A tryptophan sits among acidic residues in a loop of the target, a DUF4262 domain-containing protein from Actinomycetes. The site also includes an exposed strand edge and a hydrophobic patch, and the binder is a 63-residue minibinder. All structures and binding changes here come from computational prediction, not measurement.

Target sequence: MAIVFGLVVNFGSDEAAAHAACDVVRGAAAIPVGHRQIRLHEPLLGQVTGAGGVPYLELSAVPVGVGWGVALDRGHERLVLTAAELTTVGRALYDLVAELSGYQAAKVGLEPEWQVDLAELRQDWTAELAEGHRVLAGLVLGETVLADLRGPSFVPFAAGFVWIPYDGERPTSLTSD

Starting binder and first working design: RRRFFRAGRKVRMTVEMNPDSLTITFTDDDGDSYTRRYPAESLSSDTILYLIFRMLRSYMLLN

## Variant 1: Arg1Ile/Tyr50Ile/Leu62Ile

Tyr50, in the binder's helix, rests on the target's hydrophobic patch of Val4, Leu44, Val70 and Leu72. Binder Arg1 and Leu62 make no lasting contact. With these changes applied, predicted binding is reduced. No reliable pose emerges, possibly because isoleucine cannot cover the patch as a ring does.

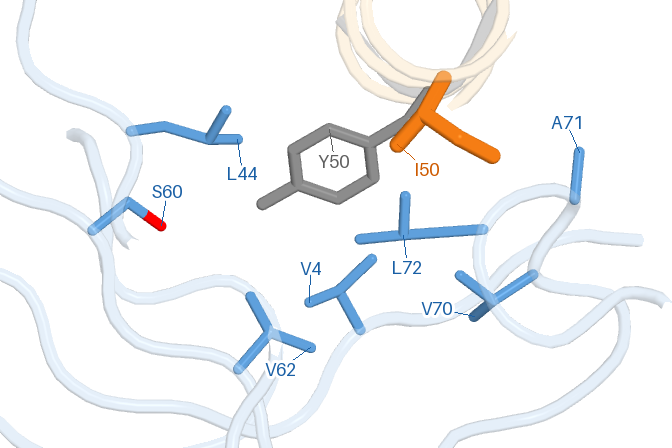
Tyr50Ile, with the old side chain gray, the new one orange, and target residues including Val4, Leu44, Val70 and Leu72 blue. Dashes in these pictures mark polar contacts in a single prediction; the text counts only contacts that most of the models share.

## Variant 2: Arg37Leu/Ser58Asp/Leu61Phe

Arg37, in the binder's third strand, pairs its backbone with target Gln47. In the helix, Ser58 grazes target Glu111 and Glu113, and Leu61 is free. Here the changes keep predicted binding steady. Leu37 retains the pairing, which needs only backbone atoms. Asp58 approaches both glutamates, a repulsion perhaps offset by a new salt bridge from binder Arg2 to target Glu120.

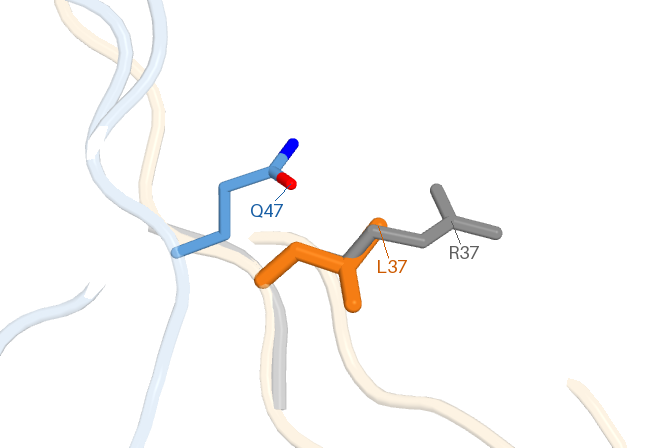
Arg37Leu beside target Gln47.

## Variant 3: Arg1Glu/Arg3Gln/Tyr50Lys

In the binder's opening loop, Arg1 is free and Arg3 brushes target Gln123 and Asp124, while Tyr50 covers the patch. The changes yield a binder expected to grip far less firmly than the working design. Its placement is uncertain. Putting a charged lysine against hydrophobic side chains is a plausible cost.

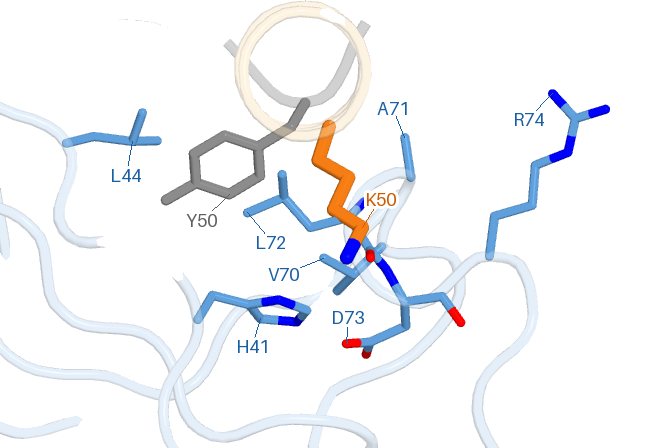
Tyr50Lys, overlaid on the earlier pose, near target Leu44, Val70, Leu72 and Arg74.

## Variant 4: Phe4His/Arg36Tyr

Binder Phe4 skims target Glu120, and strand residue Arg36 lies on target Val48 and forms a salt bridge with Glu58. Introduced into the working design, the pair produces no net change in modelled binding. Tyr36 keeps the Val48 contact but loses the bridge. A hydrogen bond from His4 to target Glu120 may compensate.

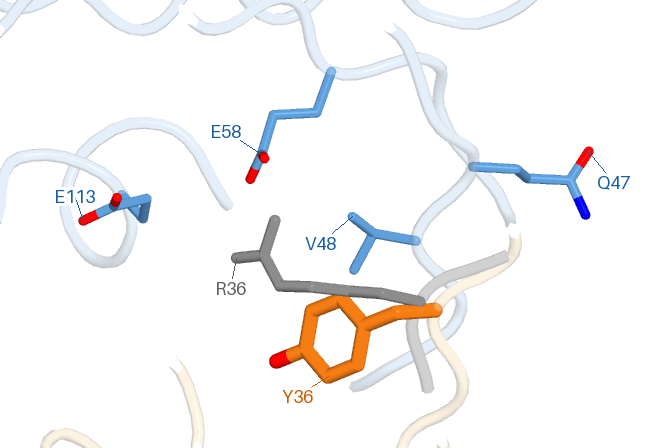
Arg36Tyr with target Gln47, Val48, Glu58 and Glu113.

## Variant 5: Arg1Tyr/Tyr34Phe/Thr35Ile

On the binder's strand, Tyr34 contacts target Val48 and Gly50 and hydrogen-bonds to Asp117, and Thr35 pairs with target Thr49. Arg1 is free. For this binder, the changes are predicted to be binding-neutral. Phe34 gives up Val48 and Asp117 for target Ala51 and Trp114, Tyr1 reaches target Trp114 and Glu120, and Ile35 stays paired. Gains and losses may cancel.

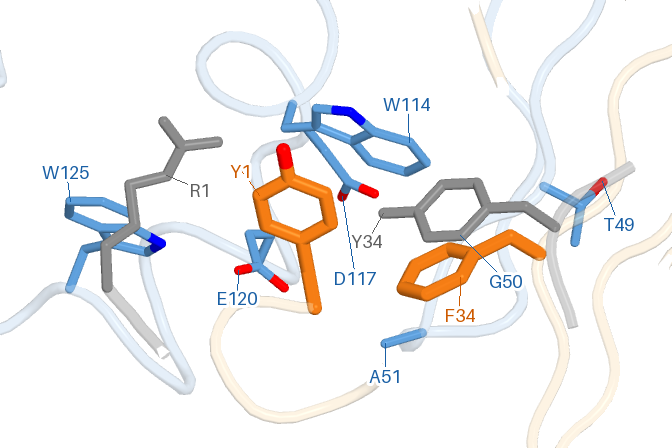
Tyr34Phe and Arg1Tyr near target Gly50, Ala51, Trp114, Asp117 and Glu120.

## Variant 6: Phe4Leu/Arg37Leu/Leu62Met

Binder Phe4 lightly meets target Glu120, Arg37 pairs with target Gln47, and Leu62 has no steady partner. With these changes applied, computed binding is maintained. The pairing survives and Met62 reaches target Trp114 and Glu120, perhaps balanced by binder Tyr34 leaving target Val48.

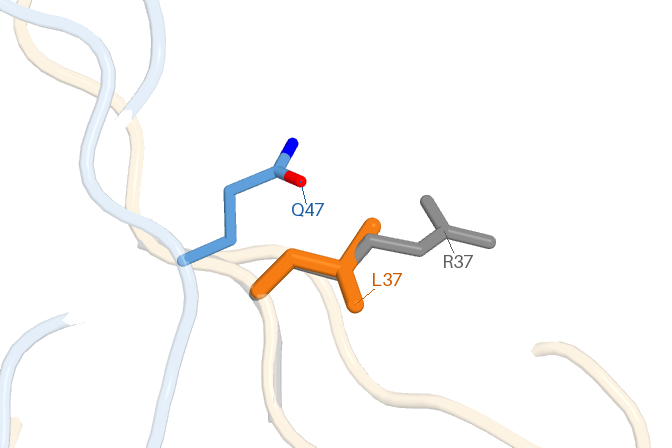
Arg37Leu opposite target Gln47.

## Variant 7: Arg3Asn/Ser33Val/Arg37His

Binder Arg3 brushes target Gln123 and Asp124, strand residue Ser33 skirts target Thr49 to Ala51, and Arg37 pairs with target Gln47. Here the changes leave predicted binding level. Asn3 is free, Val33 stays peripheral and His37 still pairs, suggesting that these side chains contribute little in this design.

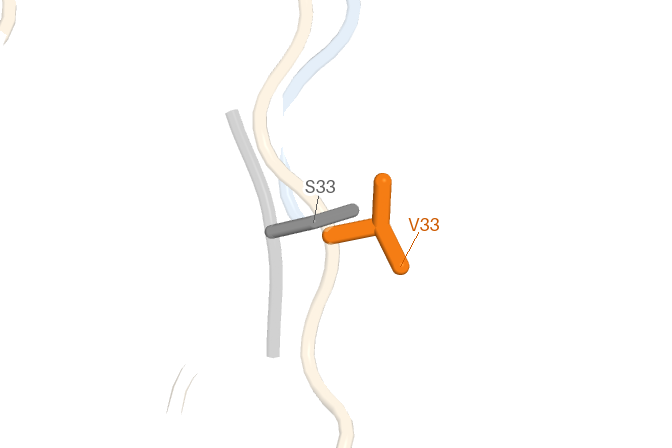
Ser33Val, with no target residue near enough to draw.

## Variant 8: Arg3Leu/Leu51Phe/Leu62Ile

Leu51, in the binder's helix, just reaches target Leu44. Arg3 lies near target Gln123 and Asp124, and Leu62 is free. The changes yield a binder predicted to hold the target far less firmly. No dependable pose remains to explain this, though phenylalanine may be too bulky beside the patch.

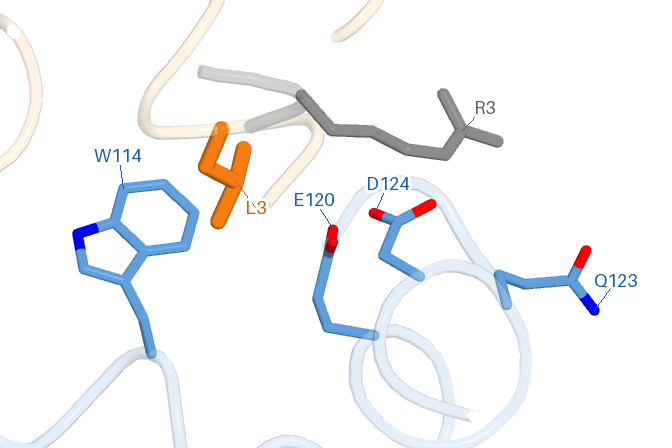
Arg3Leu, overlaid on the earlier pose, near target Trp114, Glu120, Gln123 and Asp124.

## Variant 9: Phe4Glu/Pro39Val/Arg54Phe

Arg54, in the binder's helix, forms salt bridges with target Glu58 and Glu113 and a hydrogen bond with Ser60. Binder Phe4 and Pro39 graze target Glu120 and Leu45, respectively. Introduced into the working design, the changes produce a large loss in predicted binding. The pose becomes unreliable. Facing acidic residues with a nonpolar ring is a likely cause, although the other changes may contribute.

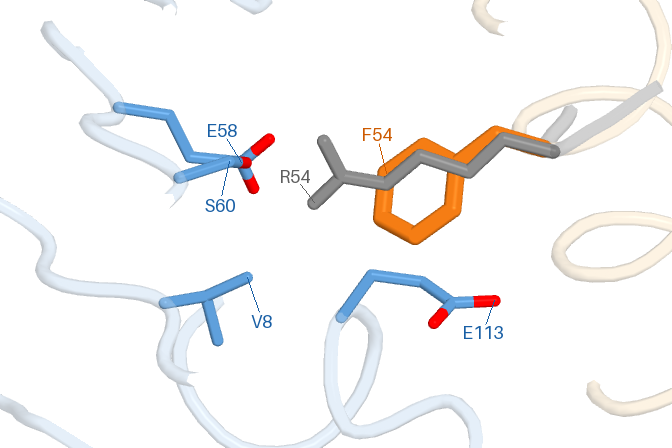
Arg54Phe with target Val8, Glu58, Ser60 and Glu113.

## Variant 10: Ser33Asp/Arg37Leu/Arg57Leu

Binder Arg57 extends from the helix to touch target Met1 and bridge to Glu111. Ser33 is peripheral, and Arg37 pairs with target Gln47. For this binder, the changes are modelled as neutral. The strand contacts persist, and Leu57 lies against target Met1 and Ala2, which suggests that this salt bridge is dispensable.

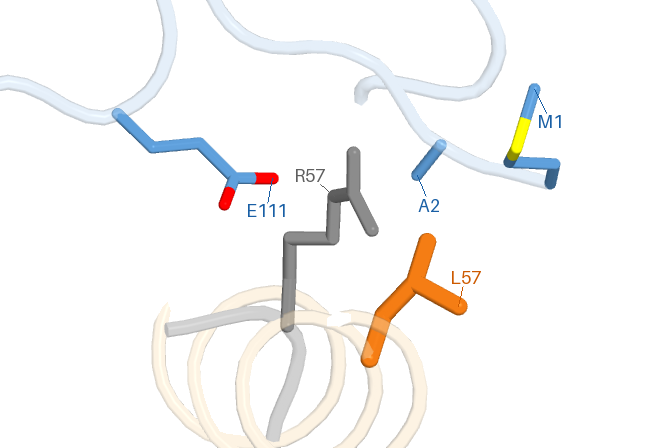
Arg57Leu with target Met1, Ala2 and Glu111.

## Variant 11: Arg1Pro/Phe5Arg/Ser58Leu

The working design is still the starting sequence. Its Arg1 and Phe5 lack steady contacts, and Ser58 grazes target Glu111 and Glu113. With these changes applied, predicted binding is greatly enhanced, and this becomes the working design.

Pro1 and Leu58 both settle on target Trp114, while Arg5 stays free. Binder Arg2 gains hydrogen bonds to target Glu120 and Asp124, and Arg54 loses its bridge to target Glu58. Nonpolar cover for the broad indole ring probably helps, and may anchor the opening loop, but no single change can be credited.

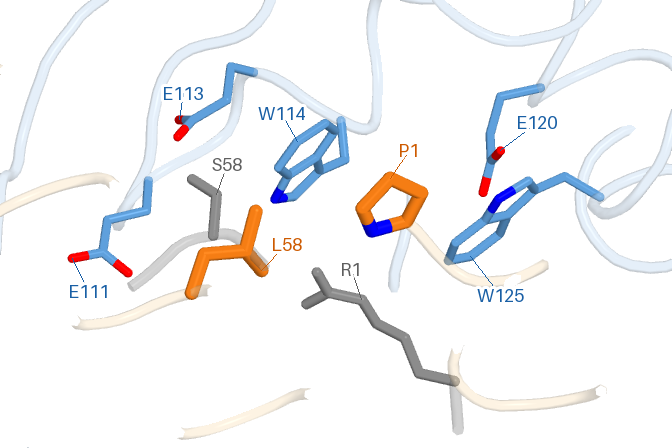
Ser58Leu and Arg1Pro near target Glu111, Glu113, Trp114 and Glu120.

## Variant 12: Thr47Ser/Arg57Asn

In the binder's helix, Thr47 rests on target Leu44, and Arg57 touches target Met1 and Ile3 and bridges to Glu111. Here the pair raises predicted binding, and both changes are carried forward.

Ser47 only brushes the patch. Asn57 keeps the Met1 contact and hydrogen-bonds to the backbone of target Ala2, and binder Arg54 now lies against target Glu111. A short amide may suit the target's exposed backbone better than a long, flexible arginine, though its effect is not isolated.

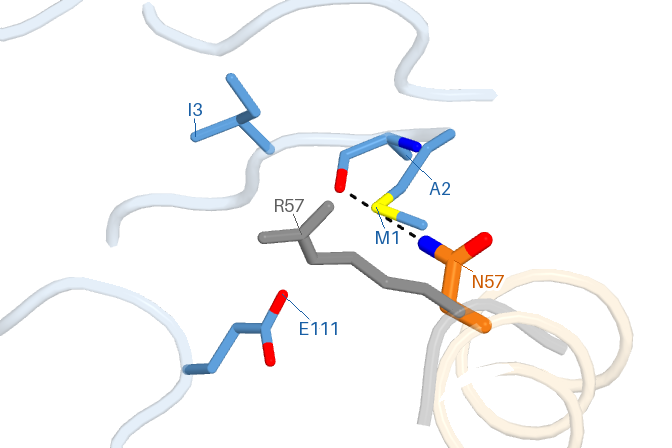
Arg57Asn with target Met1, Ala2, Ile3 and Glu111.

## Variant 13: Arg36His/Leu49Phe

Binder Arg36 contacts target Val48 and Glu113 and bridges to Glu58, while helix residue Leu49 skims target Ala71. The pair yields a binder expected to grip far less firmly than the working design.

His36 retains only Val48, and Phe49 remains marginal. Variant 4 tolerates losing the same bridge, so that loss alone is an incomplete explanation. It may matter more now that binder Arg54 has left Glu58, or Phe49 may disturb the helix.

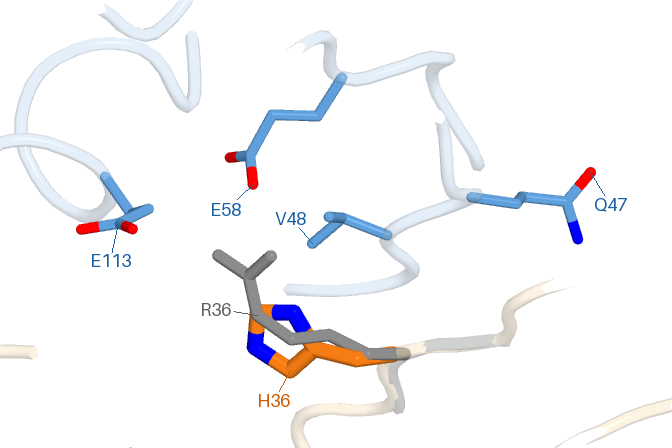
Arg36His with target Gln47, Val48, Glu58 and Glu113.

## Variant 14: Tyr34Leu/Tyr50Phe/Arg54His

Binder Tyr34 touches target Val48, Gly50 and Trp114, Tyr50 covers the patch, and Arg54 bridges to target Glu111 and Glu113. Introduced into the working design, the changes produce a loss in computed binding. Leu34 keeps only Val48, while Phe50 retains the patch contacts. His54 hydrogen-bonds to Glu113 but forms neither salt bridge, a likely cost of its mostly neutral side chain.

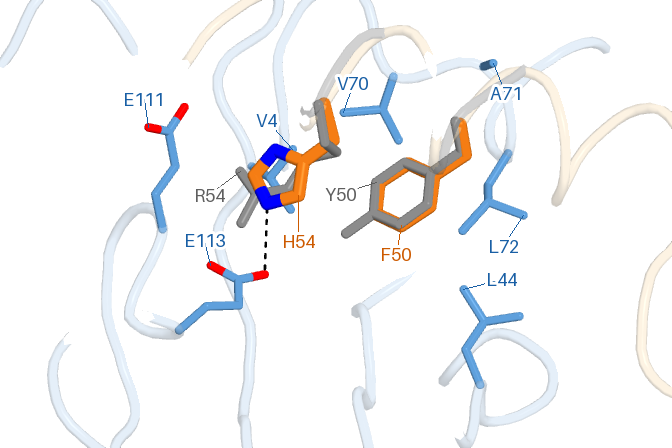
Tyr50Phe and Arg54His with target Val4, Leu44, Val70, Leu72, Glu111 and Glu113.

## Variant 15: Tyr50Phe/Arg54His

Binder Tyr50 on the patch and Arg54 at the glutamates change again, this time with Tyr34 intact. For this binder, the pair hinders predicted binding. Both new residues make the same contacts as in variant 14, so the loss does not require Tyr34Leu. The missing positive charge is the likelier cause, though the tyrosine hydroxyl may also matter.

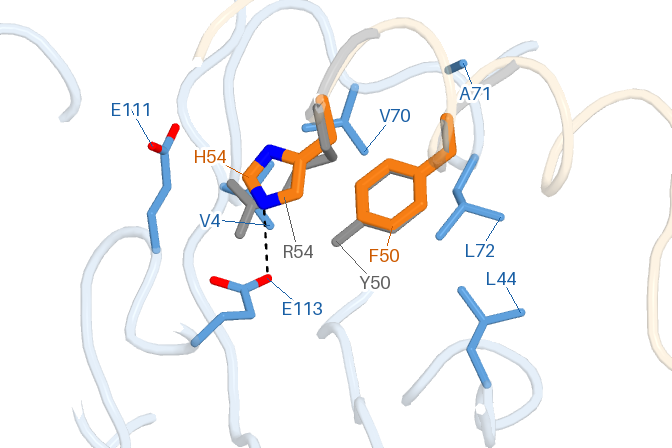
Tyr50Phe and Arg54His near target Val4, Leu44, Leu72, Glu111 and Glu113.

## Variant 16: Arg2Lys/Leu51Met

Binder Arg2 hydrogen-bonds to target Glu120 and Asp124, leans on Trp125 and bridges to Glu128. Leu51 now sits against target Leu44. With the pair applied, predicted binding is greatly reduced. Lys2 reproduces the arginine's contacts, whereas Met51 hardly reaches Leu44. A need for leucine's shape would also fit variant 8, but the contacts do not explain so large a loss.

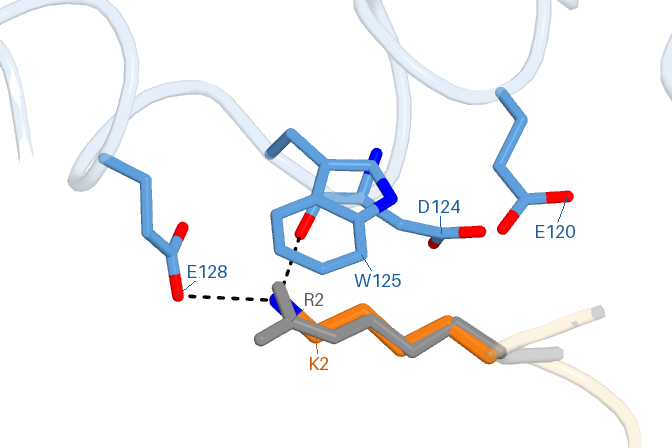
Arg2Lys with target Glu120, Asp124, Trp125 and Glu128.

## The resulting design and the target's preferences

The best design is variant 12, which carries Arg1Pro/Phe5Arg/Thr47Ser/Arg57Asn/Ser58Leu. It is predicted to bind far better than the start, with a confidently modelled interface.

Final sequence: PRRFRRAGRKVRMTVEMNPDSLTITFTDDDGDSYTRRYPAESLSSDSILYLIFRMLNLYMLLN

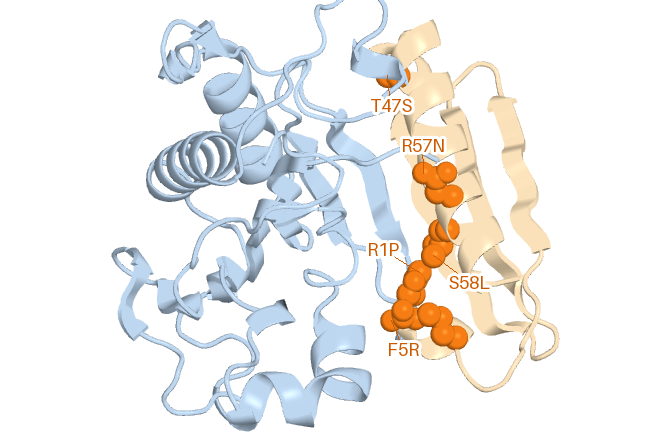
The final complex, with the target pale blue, the binder pale orange and side chains that differ from the start as orange spheres.

The predictions favor nonpolar cover in two places: binder Tyr50 and Leu51 on the patch around target Leu44, and binder Pro1, Tyr34, Met55 and Leu58 around target Trp114. They favor arginine at binder positions 36 and 54, facing target Glu58, Glu111 and Glu113. Binder Arg2 and Arg3 add salt bridges to target Glu128 and Glu120, Asp46 pairs with target Arg74, and Asn57 offers a short amide to the backbone of target Ala2.

Binder positions 35 and 37 hold the target's strand edge through their backbones and accept the side chains tried. The changes to avoid, inferred from variants with several changes at once, are a nonaromatic or charged residue at 50, replacing leucine at 51, removing the positive charge at 54, and removing it at 36 when no other residue bridges to target Glu58.